Side chains at the interface of a YbgF minibinder

The target is the Tol-pal system protein YbgF from Hyphomicrobiales, or possibly one domain of it: MATLPPGGGPKDQYDLGYGYVLRKDYPLAEQTFRDFLRRYPGDRLALDAQYWLGESLFLQKNFREAADAFLVLTQKAGTNPKGADAFLRLGQSLAALNQKDMACASFAQVGARYPRASVNVKQAVEREQKRVHCL

The starting binder is a 76-residue minibinder: MEEVKRALARIYERFLKMDVREQRRFLRELMRESSEVLRRLIEEAKGEEERMRAITIILMIHAVEGAMMLKLRAAE

The site on the target is mostly helical. It offers nonpolar side chains such as L71, V72, F87, L94 and M102, among polar T74, Q75 and Q109 and charged R64, D68 and R113. All structures and binding outcomes here come from computed models of the complex, and none is measured. Each candidate carries one or two binder substitutions and is compared with the parent, the best design up to that point.

Candidate 1 makes H62Y in the binder's third helix. The starting design cannot be placed reliably on the target, so the histidine has no assignable partners. The substitution is predicted to improve binding greatly, and this candidate becomes the parent. Y62 lies against target T74, F87, Q109 and R113, with a hydrogen bond to T74 and a backbone hydrogen bond to R113. Tyrosine probably suits this mixed surface because it combines a broad ring with a polar tip that reaches farther than histidine can.

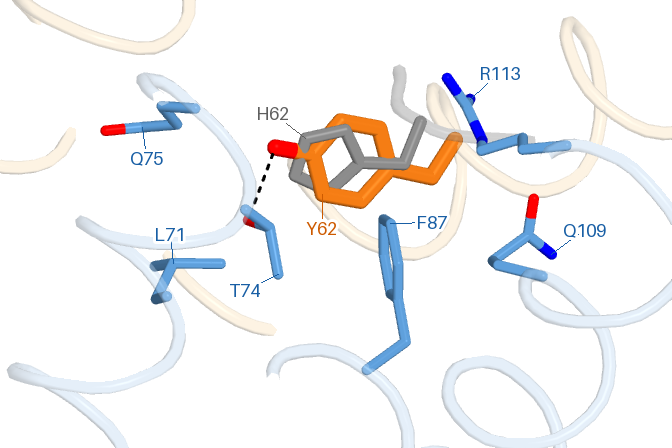
H62Y is shown with the old side chain in gray, the new one in orange, and target L71, T74, Q75, F87, Q109 and R113 in blue. Each close-up shows one of several predicted models, with close polar atoms joined by dashes; some don't hold up in repeat predictions, and the text doesn't count them.

Candidate 2, I58R, replaces an isoleucine in the same helix that rests on target L71. Predicted binding is reduced, so the parent stays. The arginine still meets L71 and adds a hydrogen bond to target Q75, but that bond may not repay the cost of drawing a charge out of water beside a leucine.

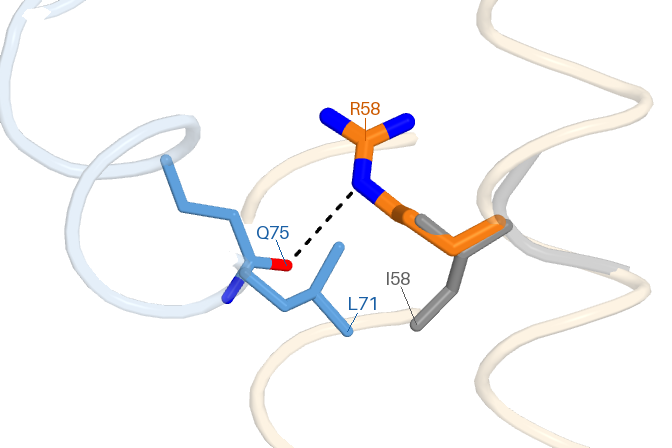
I58R is shown beside target L71 and Q75.

Near the binder's C terminus, R73 hydrogen bonds to the backbone of target G111 and A112 and leans on P115. Candidate 3, R73K, is expected to reduce affinity sharply. Lysine loses the hydrogen bonds and only grazes P115. Since the charge is the same, the likely requirement is arginine's longer reach and its flat group of hydrogen bond donors.

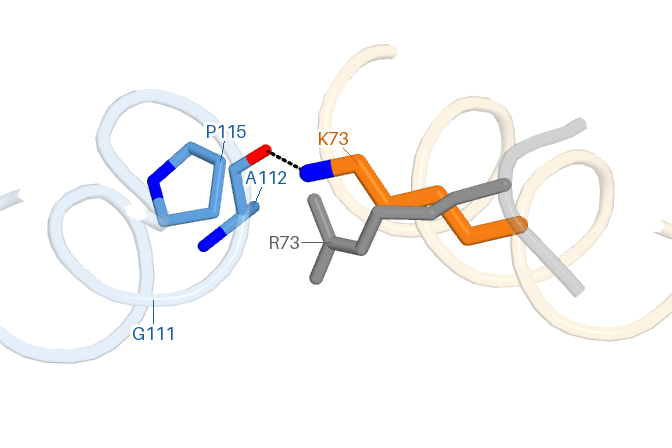
R73K is shown with target G111, A112 and P115.

Candidate 4 makes L70I, where the leucine contacts target A112. Predicted binding is essentially unchanged, and the parent keeps leucine. Isoleucine makes the same contact, suggesting that the branching of this nonpolar side chain matters little.

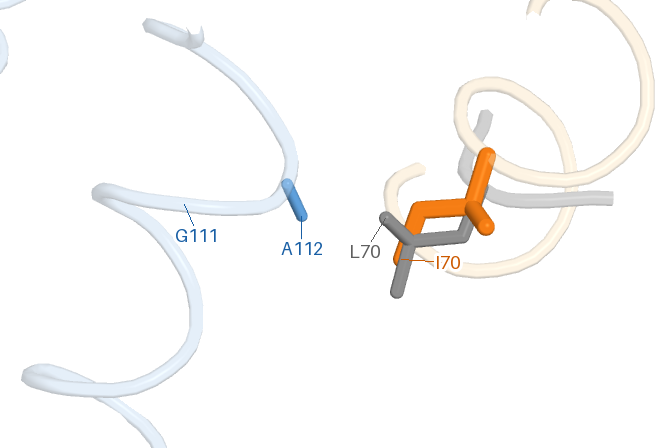
L70I appears next to target G111 and A112.

Candidate 5, I42R, alters a residue of the binder's second helix that touches target L71. It is expected to enhance affinity and is carried forward. R42 lies across target L71 and V72 and hydrogen bonds to Q75, while binder I55 gains contact with target L94. The longer side chain probably helps by covering more surface. Arginine also reaches Q75 from binder position 58, so that bond alone is a poor guide to the outcome.

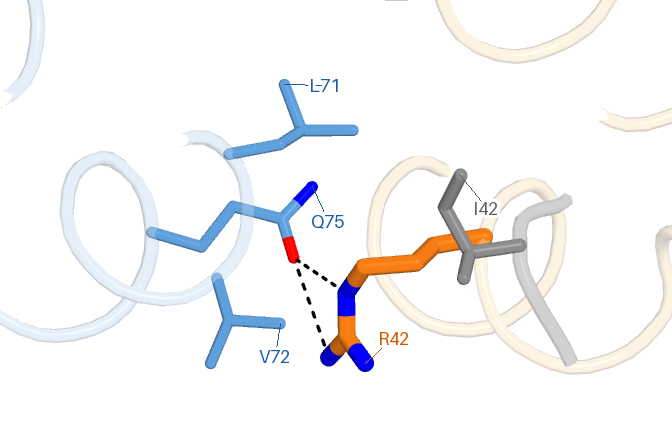
I42R is shown with target L71, V72 and Q75.

Candidate 6 makes M52Y early in the third helix, where the methionine meets target Q99. This is predicted to impair binding. Tyrosine contacts target L97 and M102 instead, and binder T56 loses its own contact with M102. The rigid ring may be displacing a useful neighbor.

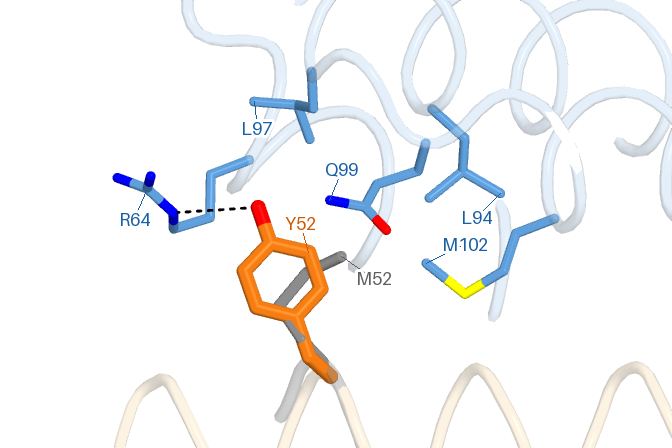
M52Y is shown among target R64, L94, L97, Q99 and M102.

In candidate 7, L38M replaces a second-helix leucine that only brushes target Q75. Expected affinity stays about the same, and the substitution is not kept. Methionine sits more fully against Q75, but extra nonpolar contact with a polar residue seems to be worth little here.

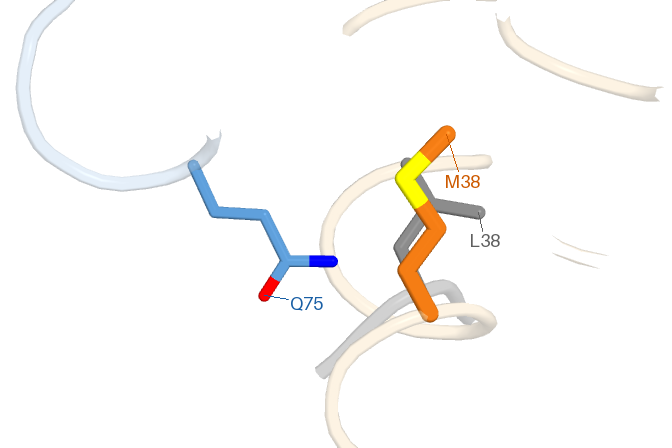
L38M appears beside target Q75.

Candidate 8 is R42W/M69I. In the parent, R42 touches target L71 and V72 and hydrogen bonds to Q75, while M69 lies against target R113. Together the substitutions are predicted to improve binding, and both enter the parent. W42 gives up the hydrogen bond but spreads over target D68, L71 and V72, whereas I69 only skims target A112 and R113. The broad indole is a plausible source of the gain, although neither substitution is tested alone and the credit cannot be assigned.

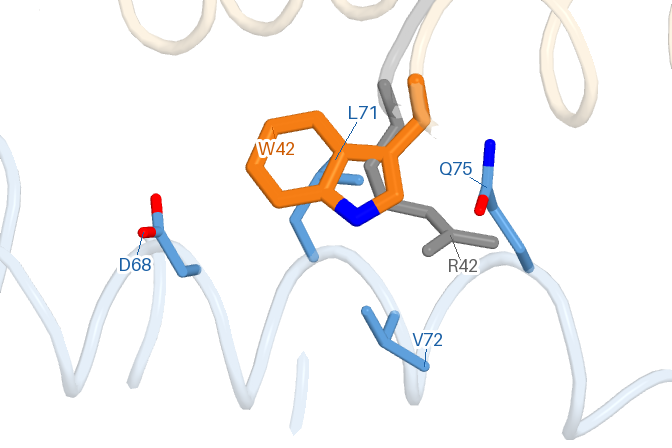
R42W is shown with target D68, L71, V72 and Q75.

Candidate 9, I69F, replaces that isoleucine and its faint contacts with target A112 and R113. Predicted binding is greatly reduced. Phenylalanine settles against R113, but binder L59 loses contact with target A105. Methionine also reaches R113, so the trouble may be the stiff ring altering how the helix sits.

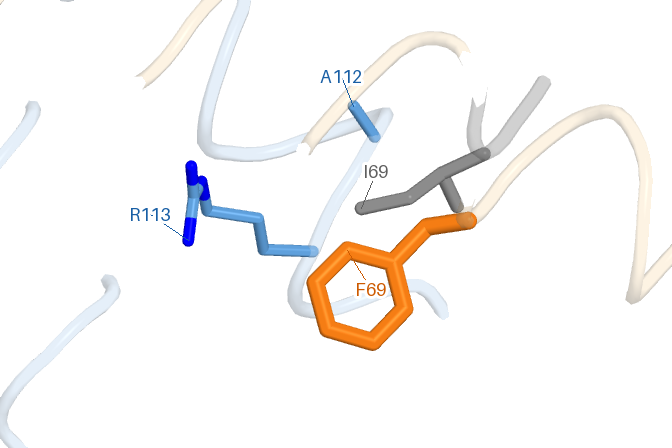
I69F is shown near target A112 and R113.

Binder I55 sits among target A67, L71 and L94. Candidate 10 makes I55D, which is predicted to impair binding severely. Of those partners the aspartate keeps only L71, and it lies near the like charge of target D68. Binder L38 loses its bond to target Q75, and binder E48 and M52 leave target R64. Repulsion and lost nonpolar burial probably both contribute.

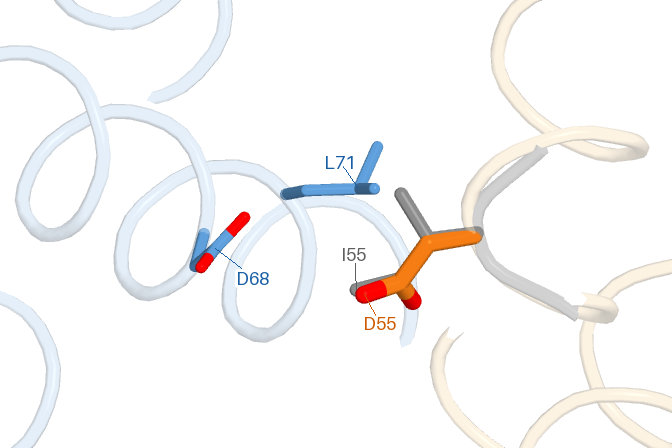
I55D is shown with target D68 and L71, the old binder laid onto the new pose.

Candidate 11, R51Y, replaces an arginine that forms a salt bridge with target D68. A large drop in affinity is expected. Tyrosine lies against target R64 instead, and binder L38, M52 and L59 each lose a contact. A neutral ring cannot supply the charge pairing, which appears to help position this end of the helix.

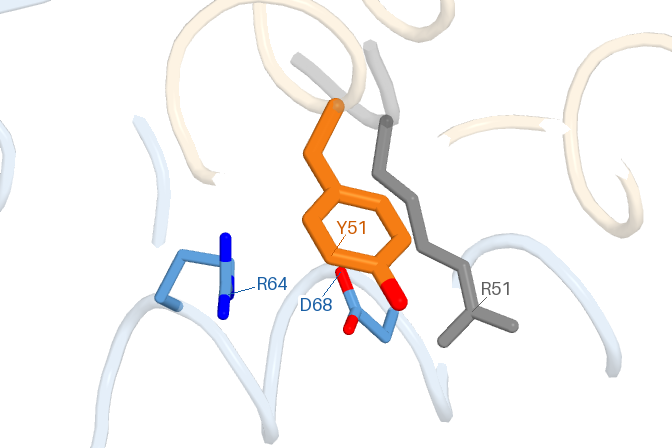
R51Y appears with target R64 and D68.

Candidate 12 makes G66L, where the glycine is in slight contact with target Q109, A112 and R113. The change is predicted to impair binding strongly. Leucine presses against target A108, Q109 and A112, but binder L59 loses target A105, binder L70 loses A112, and binder R73 loses its bond to G111. Although leucine generally favors helices more than glycine does, here it probably wedges the two surfaces apart.

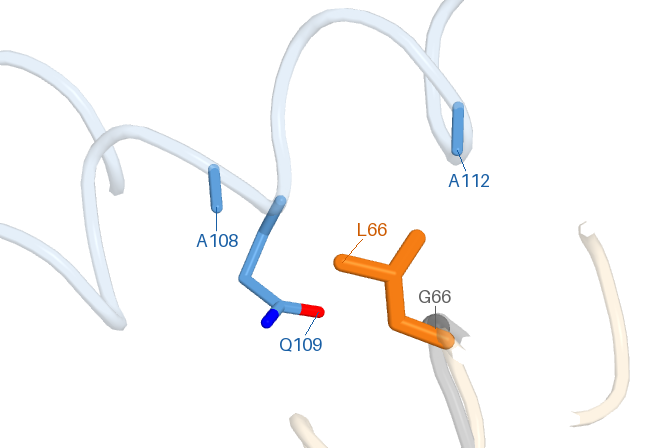
G66L is shown with target A108, Q109 and A112.

Candidate 13, I58W/E65I, changes the isoleucine on target L71 and a glutamate that forms a salt bridge with target R113. Predicted binding is much reduced. The binder no longer has a dependable placement, so no new contacts can explain the result. Crowding by tryptophan, loss of the charge pair, or both could be responsible.

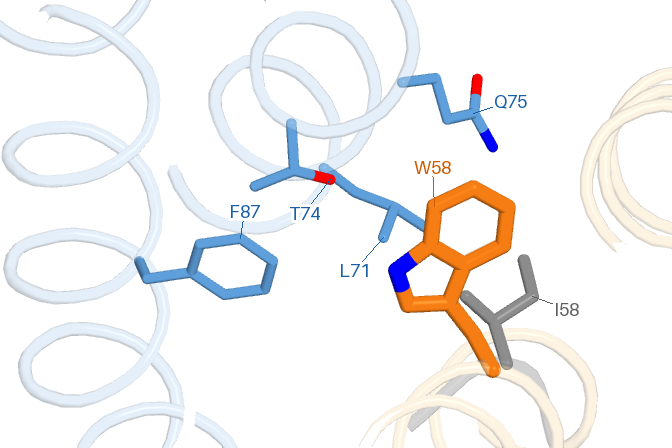
I58W is shown with target L71, T74, Q75 and F87.

In the current parent, L38 makes a backbone hydrogen bond to target Q75. Candidate 14, L38P, is expected to reduce affinity. The bond survives, but binder L59 parts from target A105. Proline lacks the amide hydrogen that a helix uses, so it may distort the second helix and disturb the third indirectly.

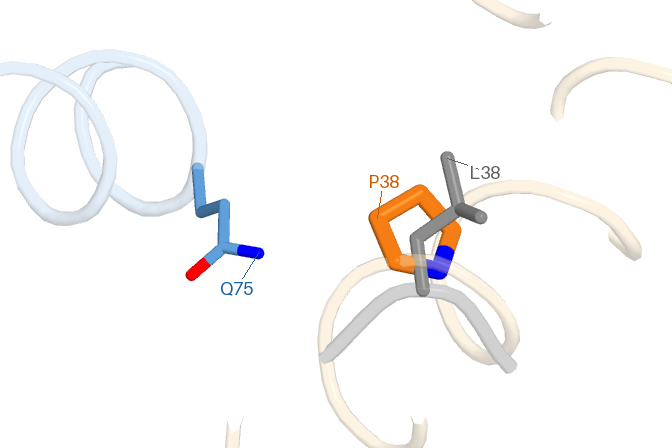
L38P appears next to target Q75.

Candidate 15 makes L59A at a leucine nestled against target M102, A105 and S106. This is predicted to impair binding greatly, and the binder's position on the target becomes uncertain. Alanine is presumably too short to fill the space, which suggests that the leucine is an anchor.

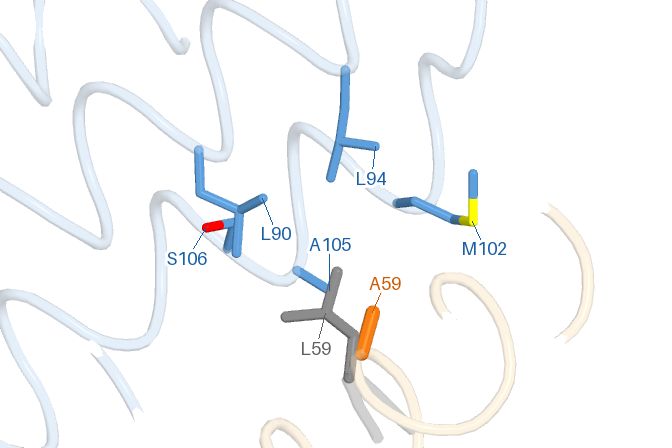
L59A is shown among target L90, L94, M102, A105 and S106.

Candidate 16, E48W, replaces a glutamate lying against target R64. Predicted binding is reduced. Tryptophan keeps R64 and adds target L97, but binder M52 loses R64 and binder L59 loses target A105. The ring seems to gain its contact at the expense of the fit elsewhere.

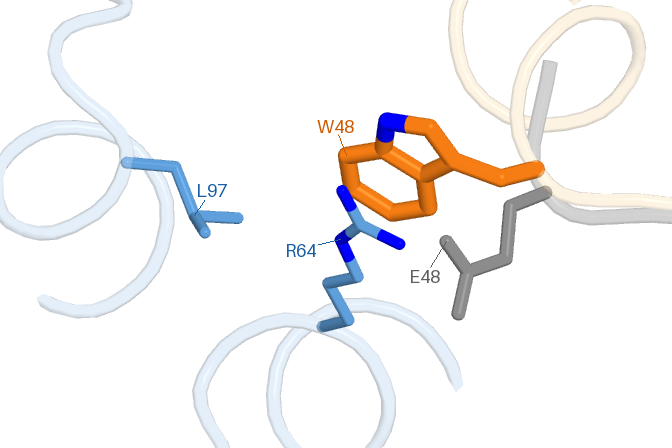
E48W is shown beside target R64 and L97.

Candidate 17 makes M52A, where the methionine now touches both target R64 and Q99. It is expected to reduce affinity substantially. Alanine finds no consistent partner, and the binder shifts. Binder M31 meets target A112 and R113 and binder S35 hydrogen bonds to R113, while binder W42 leaves target D68 and L71 and binder L38 loses its bond to Q75. With tyrosine also disfavored, this position probably needs both length and flexibility.

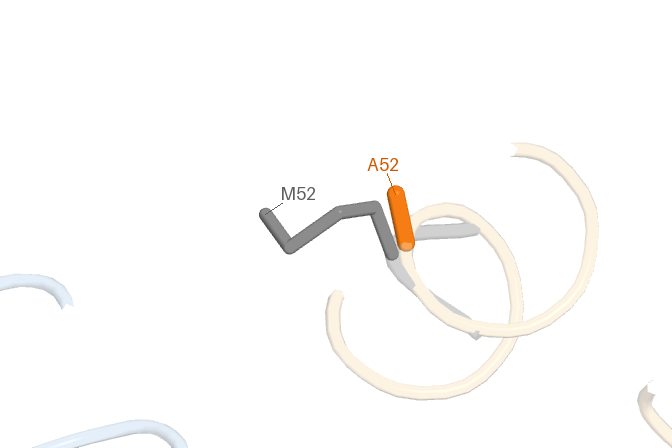
M52A is shown with the old binder laid onto the new pose and no target residue near enough to draw.

The best design overall is candidate 8, which differs from the start by H62Y/I42W/M69I and has a confidently modelled interface and greatly improved predicted binding: MEEVKRALARIYERFLKMDVREQRRFLRELMRESSEVLRRLWEEAKGEEERMRAITIILMIYAVEGAMILKLRAAE

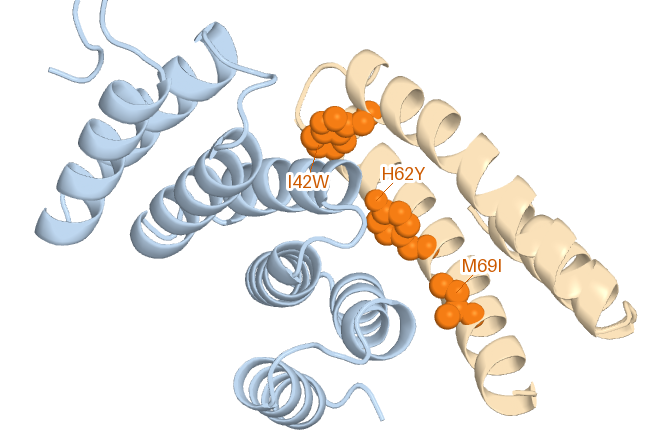
The whole final complex has the target in pale blue, the binder in pale orange, and side chains that differ from the start as orange spheres.

The predictions favor a binder whose third helix carries most of the interface. Tyrosine at 62 sits against target T74 and F87, while aliphatic I55, I58 and L59 cover the patch around target L71, L94 and M102. On either side, binder R51 pairs with target D68, binder E65 pairs with target R113, and binder R73 reaches backbone that lysine does not. Binder position 52 favors flexible methionine, and position 42, on the second helix, a large side chain spanning target L71 and V72.

Similar nonpolar residues are tolerated at binder positions 38 and 70. The predictions disfavor aspartate at 55, arginine at 58, proline at 38, alanine at 52 or 59, bulk in place of G66, and the aromatic rings tried at 48, 51, 52 and 69. On this surface, an added contact is seldom expected to help if it unseats those already in place.